# Substitutions in a minibinder against a bacterial cyclophilin-like fold protein

A phenylalanine on a loop marked the site on the target, a bacterial cyclophilin-like fold protein, where it shared the surface with tyrosines and several aspartates. All structures and binding outcomes described here came from computation, and none was measured.

Target sequence: MTTTEQNNQTPITLTADGKTIPAELNNSRAARELISRLPYTVDLDRYDHDYCGVMDAPLAYDKQDLKNGWKNGEIAFAADGSYFAILYKDEEISAQFGNLVTLGELCQDPLVMETLPARISLTIDLN

Starting binder, 82 residues: QPRTAEVPRSIADPKGDDFIREAIERLAEGLEQLGYEIVVVEDSEEADEEFKEFLREQLAEQKDDPELASAIHALLRYLSAQ

The two are predicted to dock like this:
């Protein structure tokens, strides 16, 4: 039926460890800021439920876009510390974690992230 | 002389959340192994912000200790929701 005019997604490619993972970014202010920097490379470490790393400069974002929790497969900016994150598991306990701005999502099974090394250099580019 | 890590009371004795309680236990163990003495301080906005800044510094320094890094990471994201 009627879709919102704001549901356009920007296809991107995530490349790490010789693997290519399709994803898409939404139309939020933070996602548009990221798009303006592509191609962008960020170093990520694997933690209990995400891959996360510090960006060289924070993304500008709208404060109304801040939320707690995630869905598995979400790509997010964690405003408290300028972190880029791919939240790939444990969504059922995620409501207690916060200050996240959704940037987009993976376009395949989030558990693909478990095939990657604990430390990766992730290159983000337009598809 | 031992370094001190000041931890707000509400974090040092969290109520009702086993996941966060386990993360705090991992943090305390890791900090003690690094030579920190844990000191509980009263809650305040200033104490909370100082603790978060301390955790950010430790996360950057301790990436090669995955148990400690994971605990710090979880606590930072938890504290961001408070």
């Amino acid at each position: 039926m009627t879709t919102t005019e704001q549901n356009n997604q920007t296809p991107i490619t995530l490349t790490a460890d010789g693997k290519t993972i399709p994803a898409e970014l939404n139309n939020s202010r933070a996602a548009r800021e990221l798009i303006s920097r592509l191609p962008y490379t960020v170093d990520l470490d694997r933690y209990d439920h995400d891959y996360c790393g510090v960006m060289d400069a924070p993304l500008a974002y709208d404060k109304q876009d801040l939320k707690n929790g995630w869905k598995n497969g979400e790509i997010a900016f964690a405003a408290d510390g300028s972190y880029f994150a791919i939240l790939y598991k444990d969504e059922e306990i995620s409501a207690q974690f916060g200050n996240l701005v959704t940037l987009g999502e993976l376009c395949q099974d989030p558990l693909v992230m478990e095939t990657l090394p604990a430390r990766i250099s992730l290159t983000i580019d337009l598809n | 002389q031992p370094r001190t890590a000041e931890v707000p009371r509400s974090i040092a004795d969290p109520k009702g959340d086993d996941f966060i309680r386990e993360a705090i236990e991992r943090l305390a163990e890791g900090l003690e192994q690094l030579g920190y003495e844990i000191v509980v301080v009263e809650d305040s906005e200033e104490a909370d912000e100082e603790f978060k800044e301390f955790l950010r510094e430790q996360l950057a320094e301790q990436k090669d200790d995955p148990e400690l890094a994971s605990a710090i990471h979880a606590l930072l994201r938890y504290l961001s929701a408070q």

In the starting model, that phenylalanine, target F97, touched binder F19 and I20 on helix 1 and R77, Y78 and A81 on helix 3. Helix 2 met target Y47, Y83 and D80, and the following loop reached target R119. A script chose the substitutions, making each candidate from the running best.

## 1. A to S at position 81

Binder A81, near the end of helix 3, rested against target F97. Serine there was predicted to impair binding. It kept that contact and hydrogen-bonded to the backbone of target Q96, while binder S80 gained a backbone hydrogen bond to target N99 and binder K52 lost its salt bridge to target D80. The new bonds may not have repaid the cost of placing a hydroxyl against an aromatic ring.

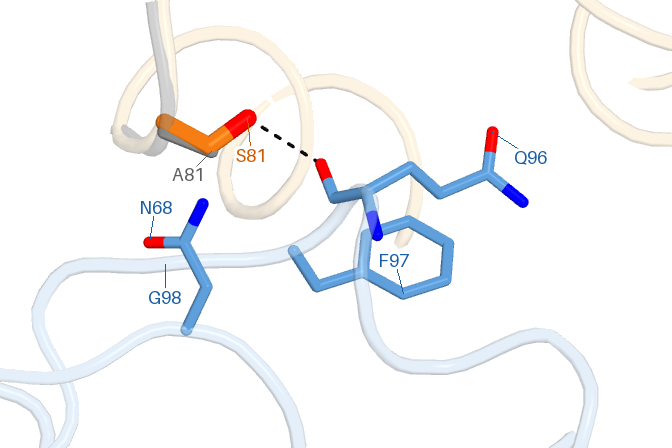
A to S at position 81, with the old side chain gray, the new one orange and target N68, Q96, F97 and G98 blue. Here and below, any dashes link polar atoms that lie close in one sampled model; some don't hold up in repeat predictions, and the text doesn't count them.

## 2. I to R at position 20 and A to V at position 74

Binder I20 lay against target F97, which A74 on helix 3 only grazed. The candidate was a far poorer predicted binder and could not be placed reliably on the target. A charge near the ring or crowding by the branched valine could have been responsible.

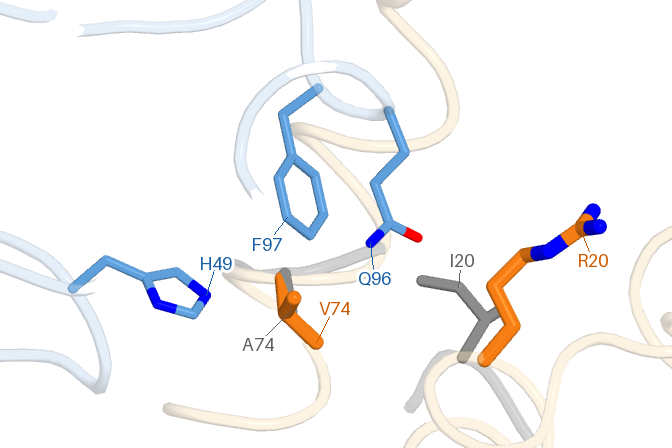
I to R at position 20 and A to V at position 74, with target H49, Q96 and F97.

## 3. I to M at position 20

The same isoleucine beside target F97 was exchanged for flexible, unbranched methionine. This was predicted to improve binding, and the candidate became the running best. M20 had no consistent target contact, although binder Q82 gained a backbone hydrogen bond to target N68. The local contacts did not explain the gain.

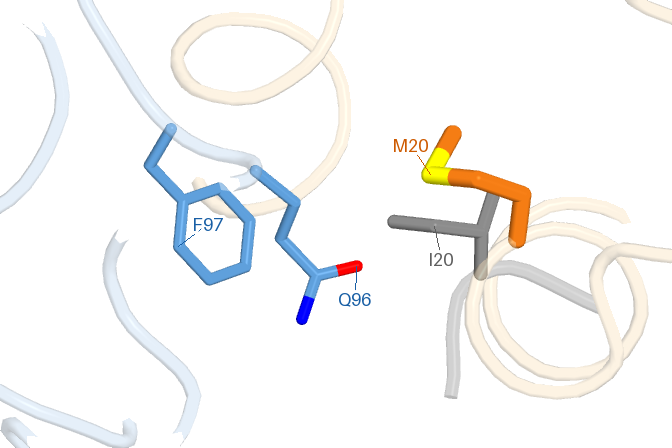
I to M at position 20, with target Q96 and F97.

## 4. S to H at position 70

Binder S70, on helix 3, only brushed target Y47 and D48. With histidine there, the candidate was far inferior by the score. No dependable pose emerged, suggesting that the interface as it then stood could not accommodate the larger side chain.

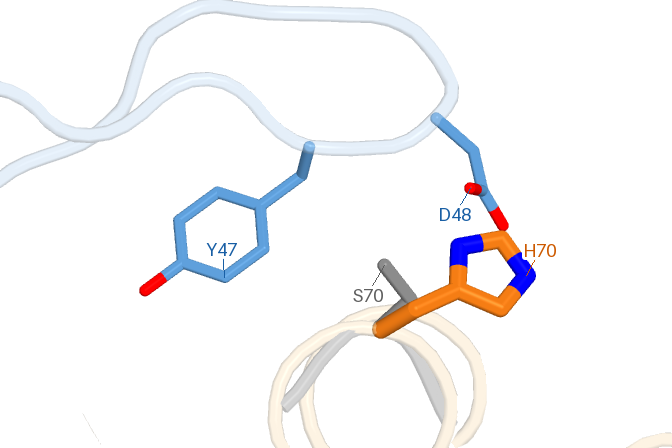
S to H at position 70, laid onto the earlier design's pose, with target Y47 and D48.

## 5. S to H at position 70 and R to L at position 77

The histidine substitution was now paired with a change further along helix 3. Binder R77 had formed a salt bridge with target D50, leaned on target F97 and L100, and shared a backbone hydrogen bond with target G98. The pair gave a better predicted binder, and both substitutions were carried forward.

H70 lay against target Y47 and hydrogen-bonded to target D48 and the R46 backbone. L77 gave up the salt bridge but kept the contacts with target F97 and G98. Because histidine alone had fared so badly, its effect depended on position 77. A shorter, uncharged residue there perhaps let the helix settle with H70 in reach of its partners. Leucine was not tried alone.

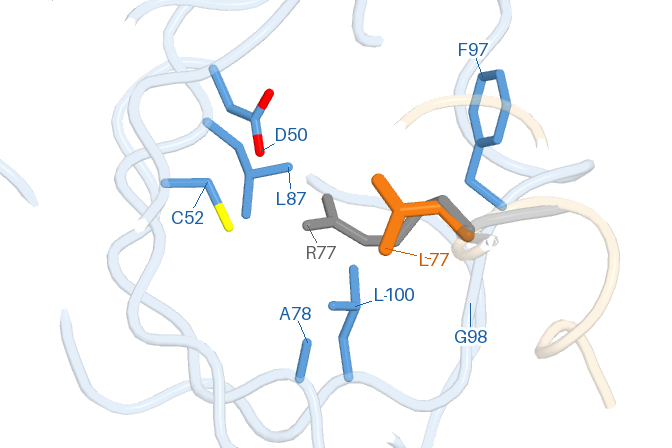
R to L at position 77, with target residues including D50, F97, G98 and L100.

## 6. A to L at position 69

Binder A69, on helix 3, made only glancing contact with target Y47. Leucine was predicted to impair binding severely. It engaged the tyrosine no more closely. Binder R26 gained a salt bridge to target D48, but binder D64 lost its bridge to target R119, and binder R56 its packing against target D80. The added hydrophobic surface may have been a poor match for this largely polar edge.

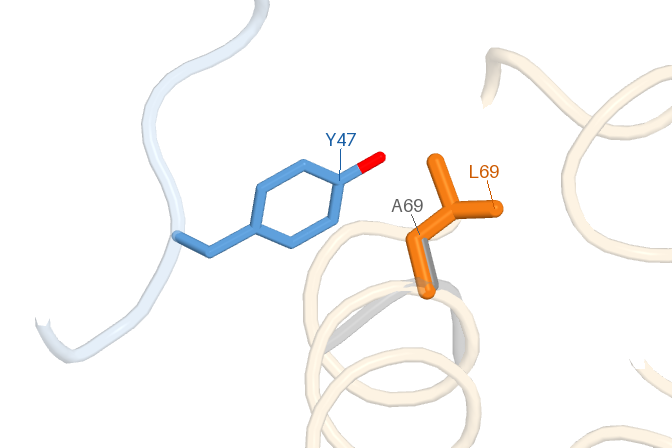
A to L at position 69, with target Y47.

## 7. R to Y at position 56

Binder R56, on helix 2, lay against target D80 and Y83 and hydrogen-bonded to the D80 backbone. Tyrosine made a much poorer predicted binder. It touched the same residues plus target G81, to whose backbone the hydrogen bond moved, and binder S80 stopped packing against target D80. Losing a positive charge beside the aspartate probably outweighed the ring's contacts.

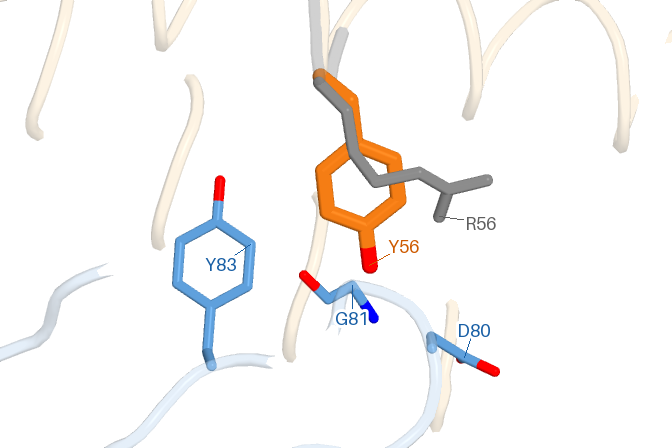
R to Y at position 56, with target D80, G81 and Y83.

## 8. R to N at position 26

Binder R26, on helix 1, had paired with target D48 at the start but had no stable partner in the running best. Asparagine left predicted binding essentially unchanged and was not kept. It found no partner either, so the position appeared to contribute little by this stage.

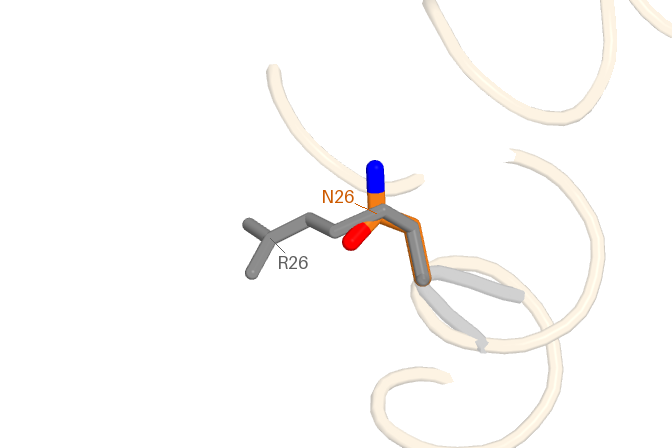
R to N at position 26, with no target residue near enough to be drawn.

## 9. A to Y at position 69 and A to M at position 81

Both alanines sat on helix 3, A69 just reaching target Y47 and A81 resting on target F97. Enlarging them together was predicted to impair binding greatly. The binder had no reliable placement, and although either residue might have crowded the target, their effects could not be separated.

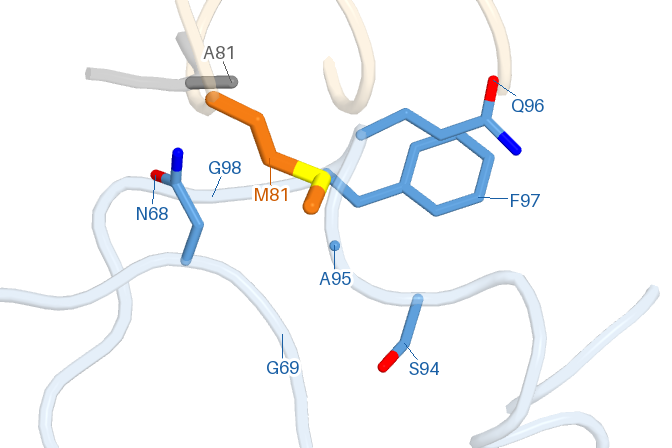
A to M at position 81, laid onto the earlier design's pose, with target residues including N68, Q96 and F97.

## 10. F to Y at position 19 and Y to R at position 78

Binder F19 touched target F97, and binder Y78 touched target Q96 and F97. The candidate was about level by the score, so the running best stood. Both new residues preserved that packing, while Y19 added a hydrogen bond to target H49 and R78 one to target Q96. Such bonds may have done little more than replace bonds to water.

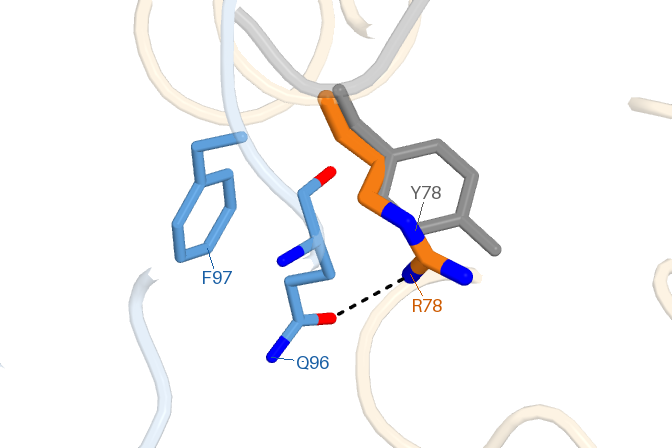
Y to R at position 78, with target Q96 and F97.

## 11. S to A at position 80

Binder S80, late in helix 3, touched and hydrogen-bonded to target D80. Removing its hydroxyl made no appreciable difference to predicted binding, and serine was retained. Alanine still touched the aspartate, which lost the hydrogen bond, its salt bridge with binder K52 and its packing with binder R56. Those interactions therefore seemed to add little overall.

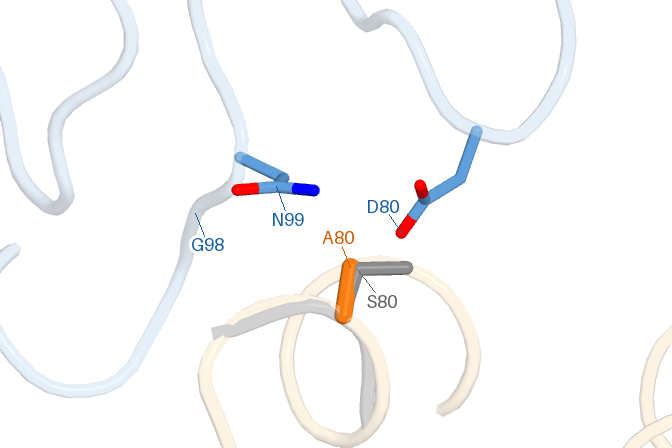
S to A at position 80, with target D80, G98 and N99.

## 12. H to E at position 73 and L to A at position 77

Binder H73, on helix 3, nestled against target Y47, D50 and C52 and hydrogen-bonded to D50, while binder L77 met target F97 and G98. The candidate was far inferior by the score and yielded no trustworthy pose. Glutamate may have repelled the aspartate, and alanine may have left a cavity, but neither was tested separately.

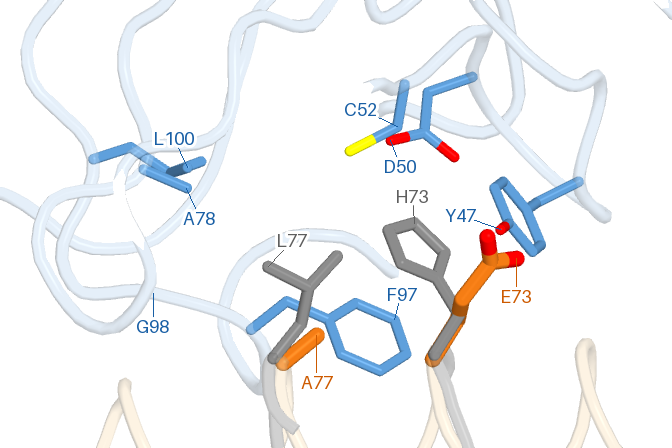
H to E at position 73 and L to A at position 77, laid onto the earlier design's pose, with target residues including Y47, D50, C52 and F97.

## 13. K to S at position 52 and A to L at position 69

Binder K52, on helix 2, formed a salt bridge with target D80, and binder A69 skimmed target Y47. The result was a much poorer predicted binder whose position on the target was uncertain. L69 had already been very damaging alone, so this said little about the lysine.

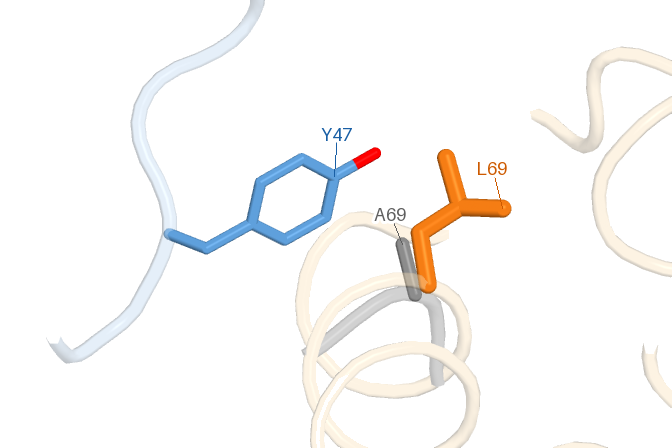
A to L at position 69, with target Y47.

## 14. L to F at position 77

Binder L77 touched target F97 and shared a backbone hydrogen bond with target G98. Phenylalanine was predicted to improve binding and entered the running best. It kept both contacts and also reached target C52, A78, Y83 and L100. Binder R56 and H73 lost packing against target D80 and D50, respectively, but kept their hydrogen bonds. The ring apparently filled a hydrophobic pocket that leucine had only partly occupied.

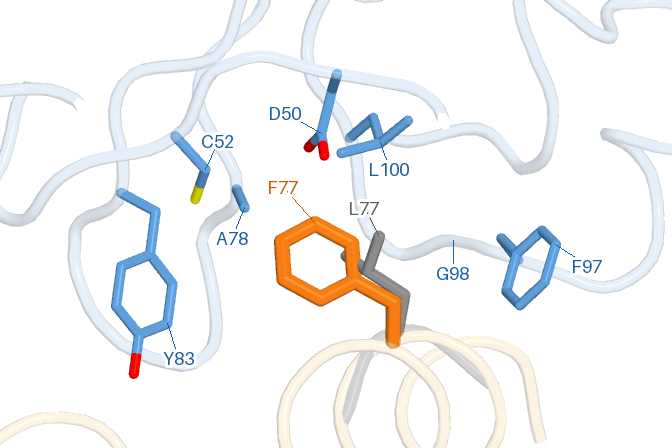
L to F at position 77, with target residues including C52, A78, Y83, F97 and L100.

## 15. L to V at position 59

Binder L59, on helix 2, lay against target Y47 and Y83. Valine was far inferior by the score. It touched target V54 and Y83 but no longer Y47. Salt bridges from binder K52 to target D80 and binder K63 to target D45 disappeared, as did binder R56's packing on target Y83. The shorter side chain probably could not span the tyrosines, altering how the helix sat.

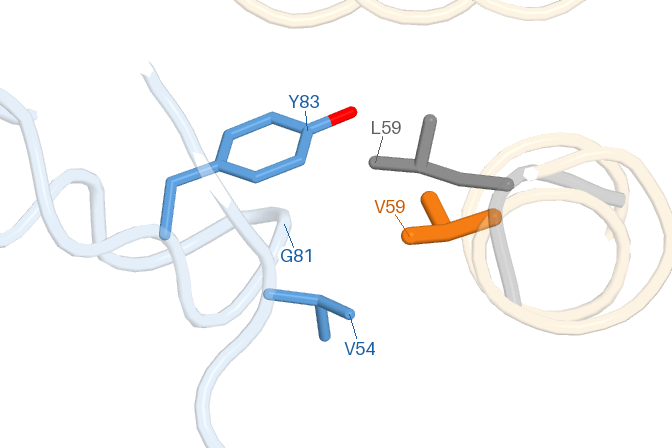
L to V at position 59, with the old binder laid onto the new pose beside target V54, G81 and Y83.

## 16. L to R at position 59 and H to L at position 70

Binder L59 spanned target Y47 and Y83, while binder H70 touched target Y47 and hydrogen-bonded to its neighbours R46 and D48. The substitutions were predicted to impair binding sharply, leaving no credible pose. Burying a charge at 59 and removing the polar bonds at 70 were both plausible causes.

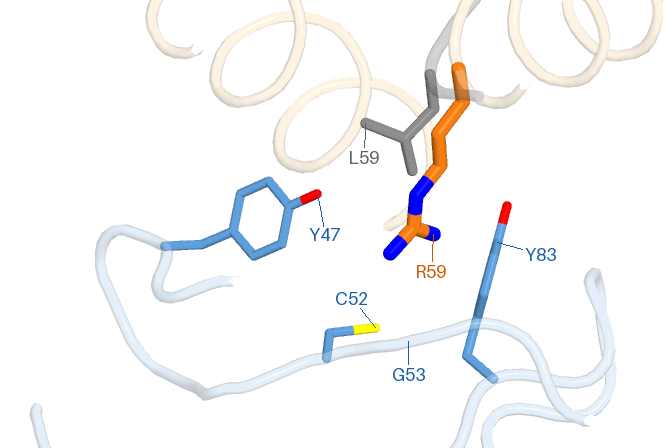
L to R at position 59, with target Y47, C52, G53 and Y83.

## 17. A to R at position 69

Binder A69 still had only marginal contact with target Y47. Arginine gave a comparable predicted binder and was not adopted. It hydrogen-bonded to that tyrosine and formed a salt bridge with target D45, but binder K63 lost its own bridge to that aspartate, and the new charge sat near target R119. Gains and costs probably cancelled. Tolerance of so long a residue suggested that size alone had not been leucine's problem here.

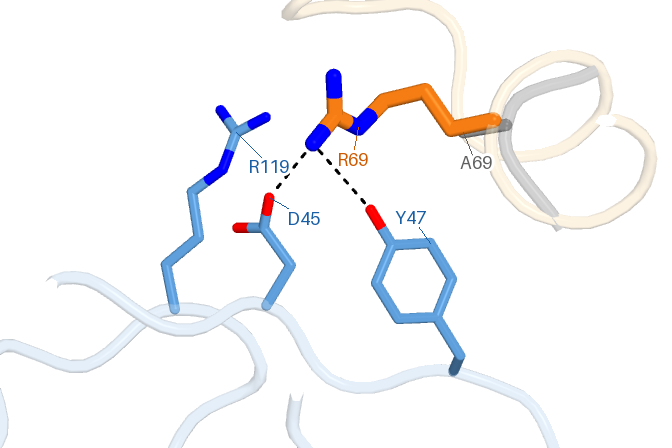
A to R at position 69, with target D45, Y47 and R119.

## 18. L to Y at position 59 and K to V at position 63

Binder L59 contacted target Y47 and Y83. In the following loop, binder K63 had a salt bridge to target D45 and a backbone hydrogen bond to target R119. The candidate was a poorer predicted binder.

Y59 kept both tyrosine contacts, added target V54 and hydrogen-bonded to the target C52 backbone. V63 had no lasting contact, however, and binder K52 and D64 lost their salt bridges. The lost charge pairs may have outweighed the added packing, though either substitution could have contributed.

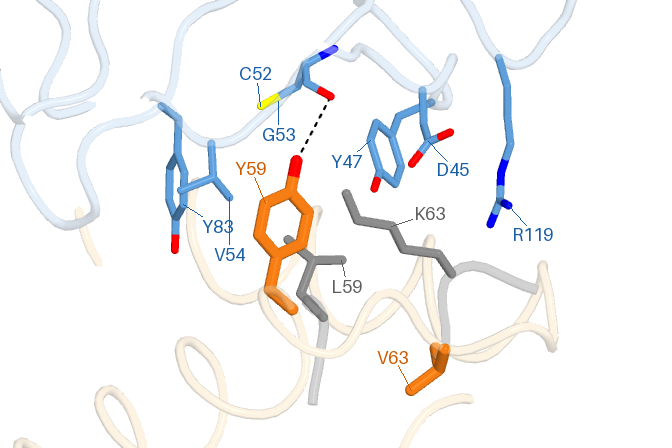
L to Y at position 59 and K to V at position 63, with target residues including D45, Y47, Y83 and R119.

## 19. H to R at position 70

Binder H70 rested on target Y47 and hydrogen-bonded to target D48 and the R46 backbone. Arginine was roughly equal by the score, and histidine stayed. R70 lay against target D48 and formed a salt bridge with it, which plausibly compensated for the lost histidine contacts.

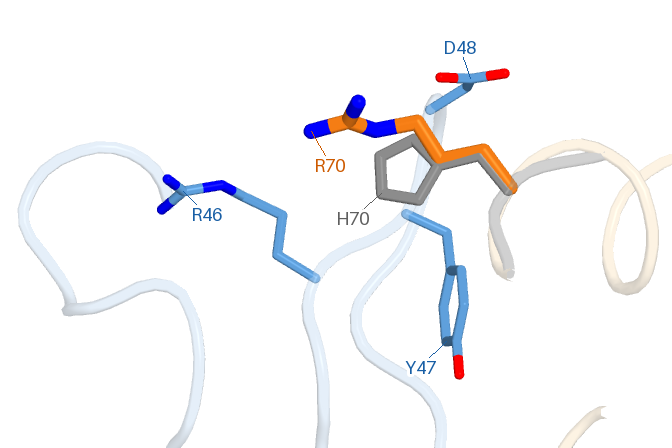
H to R at position 70, with target R46, Y47 and D48.

## The overall best design

Candidate 14 was the overall best, a far better predicted binder than the start, with a confidently modelled interface. It carried I to M at position 20, S to H at position 70 and R to F at position 77, the last by way of leucine.

Final sequence: QPRTAEVPRSIADPKGDDFMREAIERLAEGLEQLGYEIVVVEDSEEADEEFKEFLREQLAEQKDDPELAHAIHALLFYLSAQ

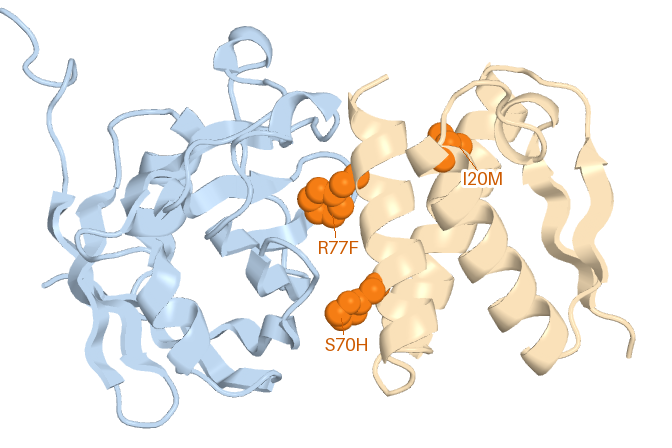
The whole final complex, with the target pale blue, the binder pale orange and side chains that differ from the start as orange spheres.

## What the predictions favored

On binder helix 3, the predictions favored a large hydrophobic residue at position 77, with phenylalanine the best tried in the pocket of target C52, A78, Y83, F97 and L100. With 77 hydrophobic, position 70 suited a side chain able to bond to target D48, either histidine or arginine. Between them, binder H73 met target Y47, D50 and C52, though its contribution was never isolated. Around target F97, alanine was preferred at binder position 81, while 19 and 78 jointly tolerated more polar residues that preserved packing. Methionine was favored at 20 for no evident reason.

On helix 2, the predictions favored leucine at 59 across target Y47 and Y83, and arginine at 56 beside target D80. Binder K63 and D64 complemented the charges of target D45 and R119. The side chain at binder position 26 and the hydroxyl at 80 mattered little.

The single substitutions to avoid were valine at 59, tyrosine at 56, leucine at 69, serine at 81, and histidine at 70 while arginine occupied 77. Pairs that put arginine at 20 or 59, or glutamate at 73 with alanine at 77, also fared badly. Extra hydrogen bonds and salt bridges at the rim were not in themselves enough to improve predicted binding.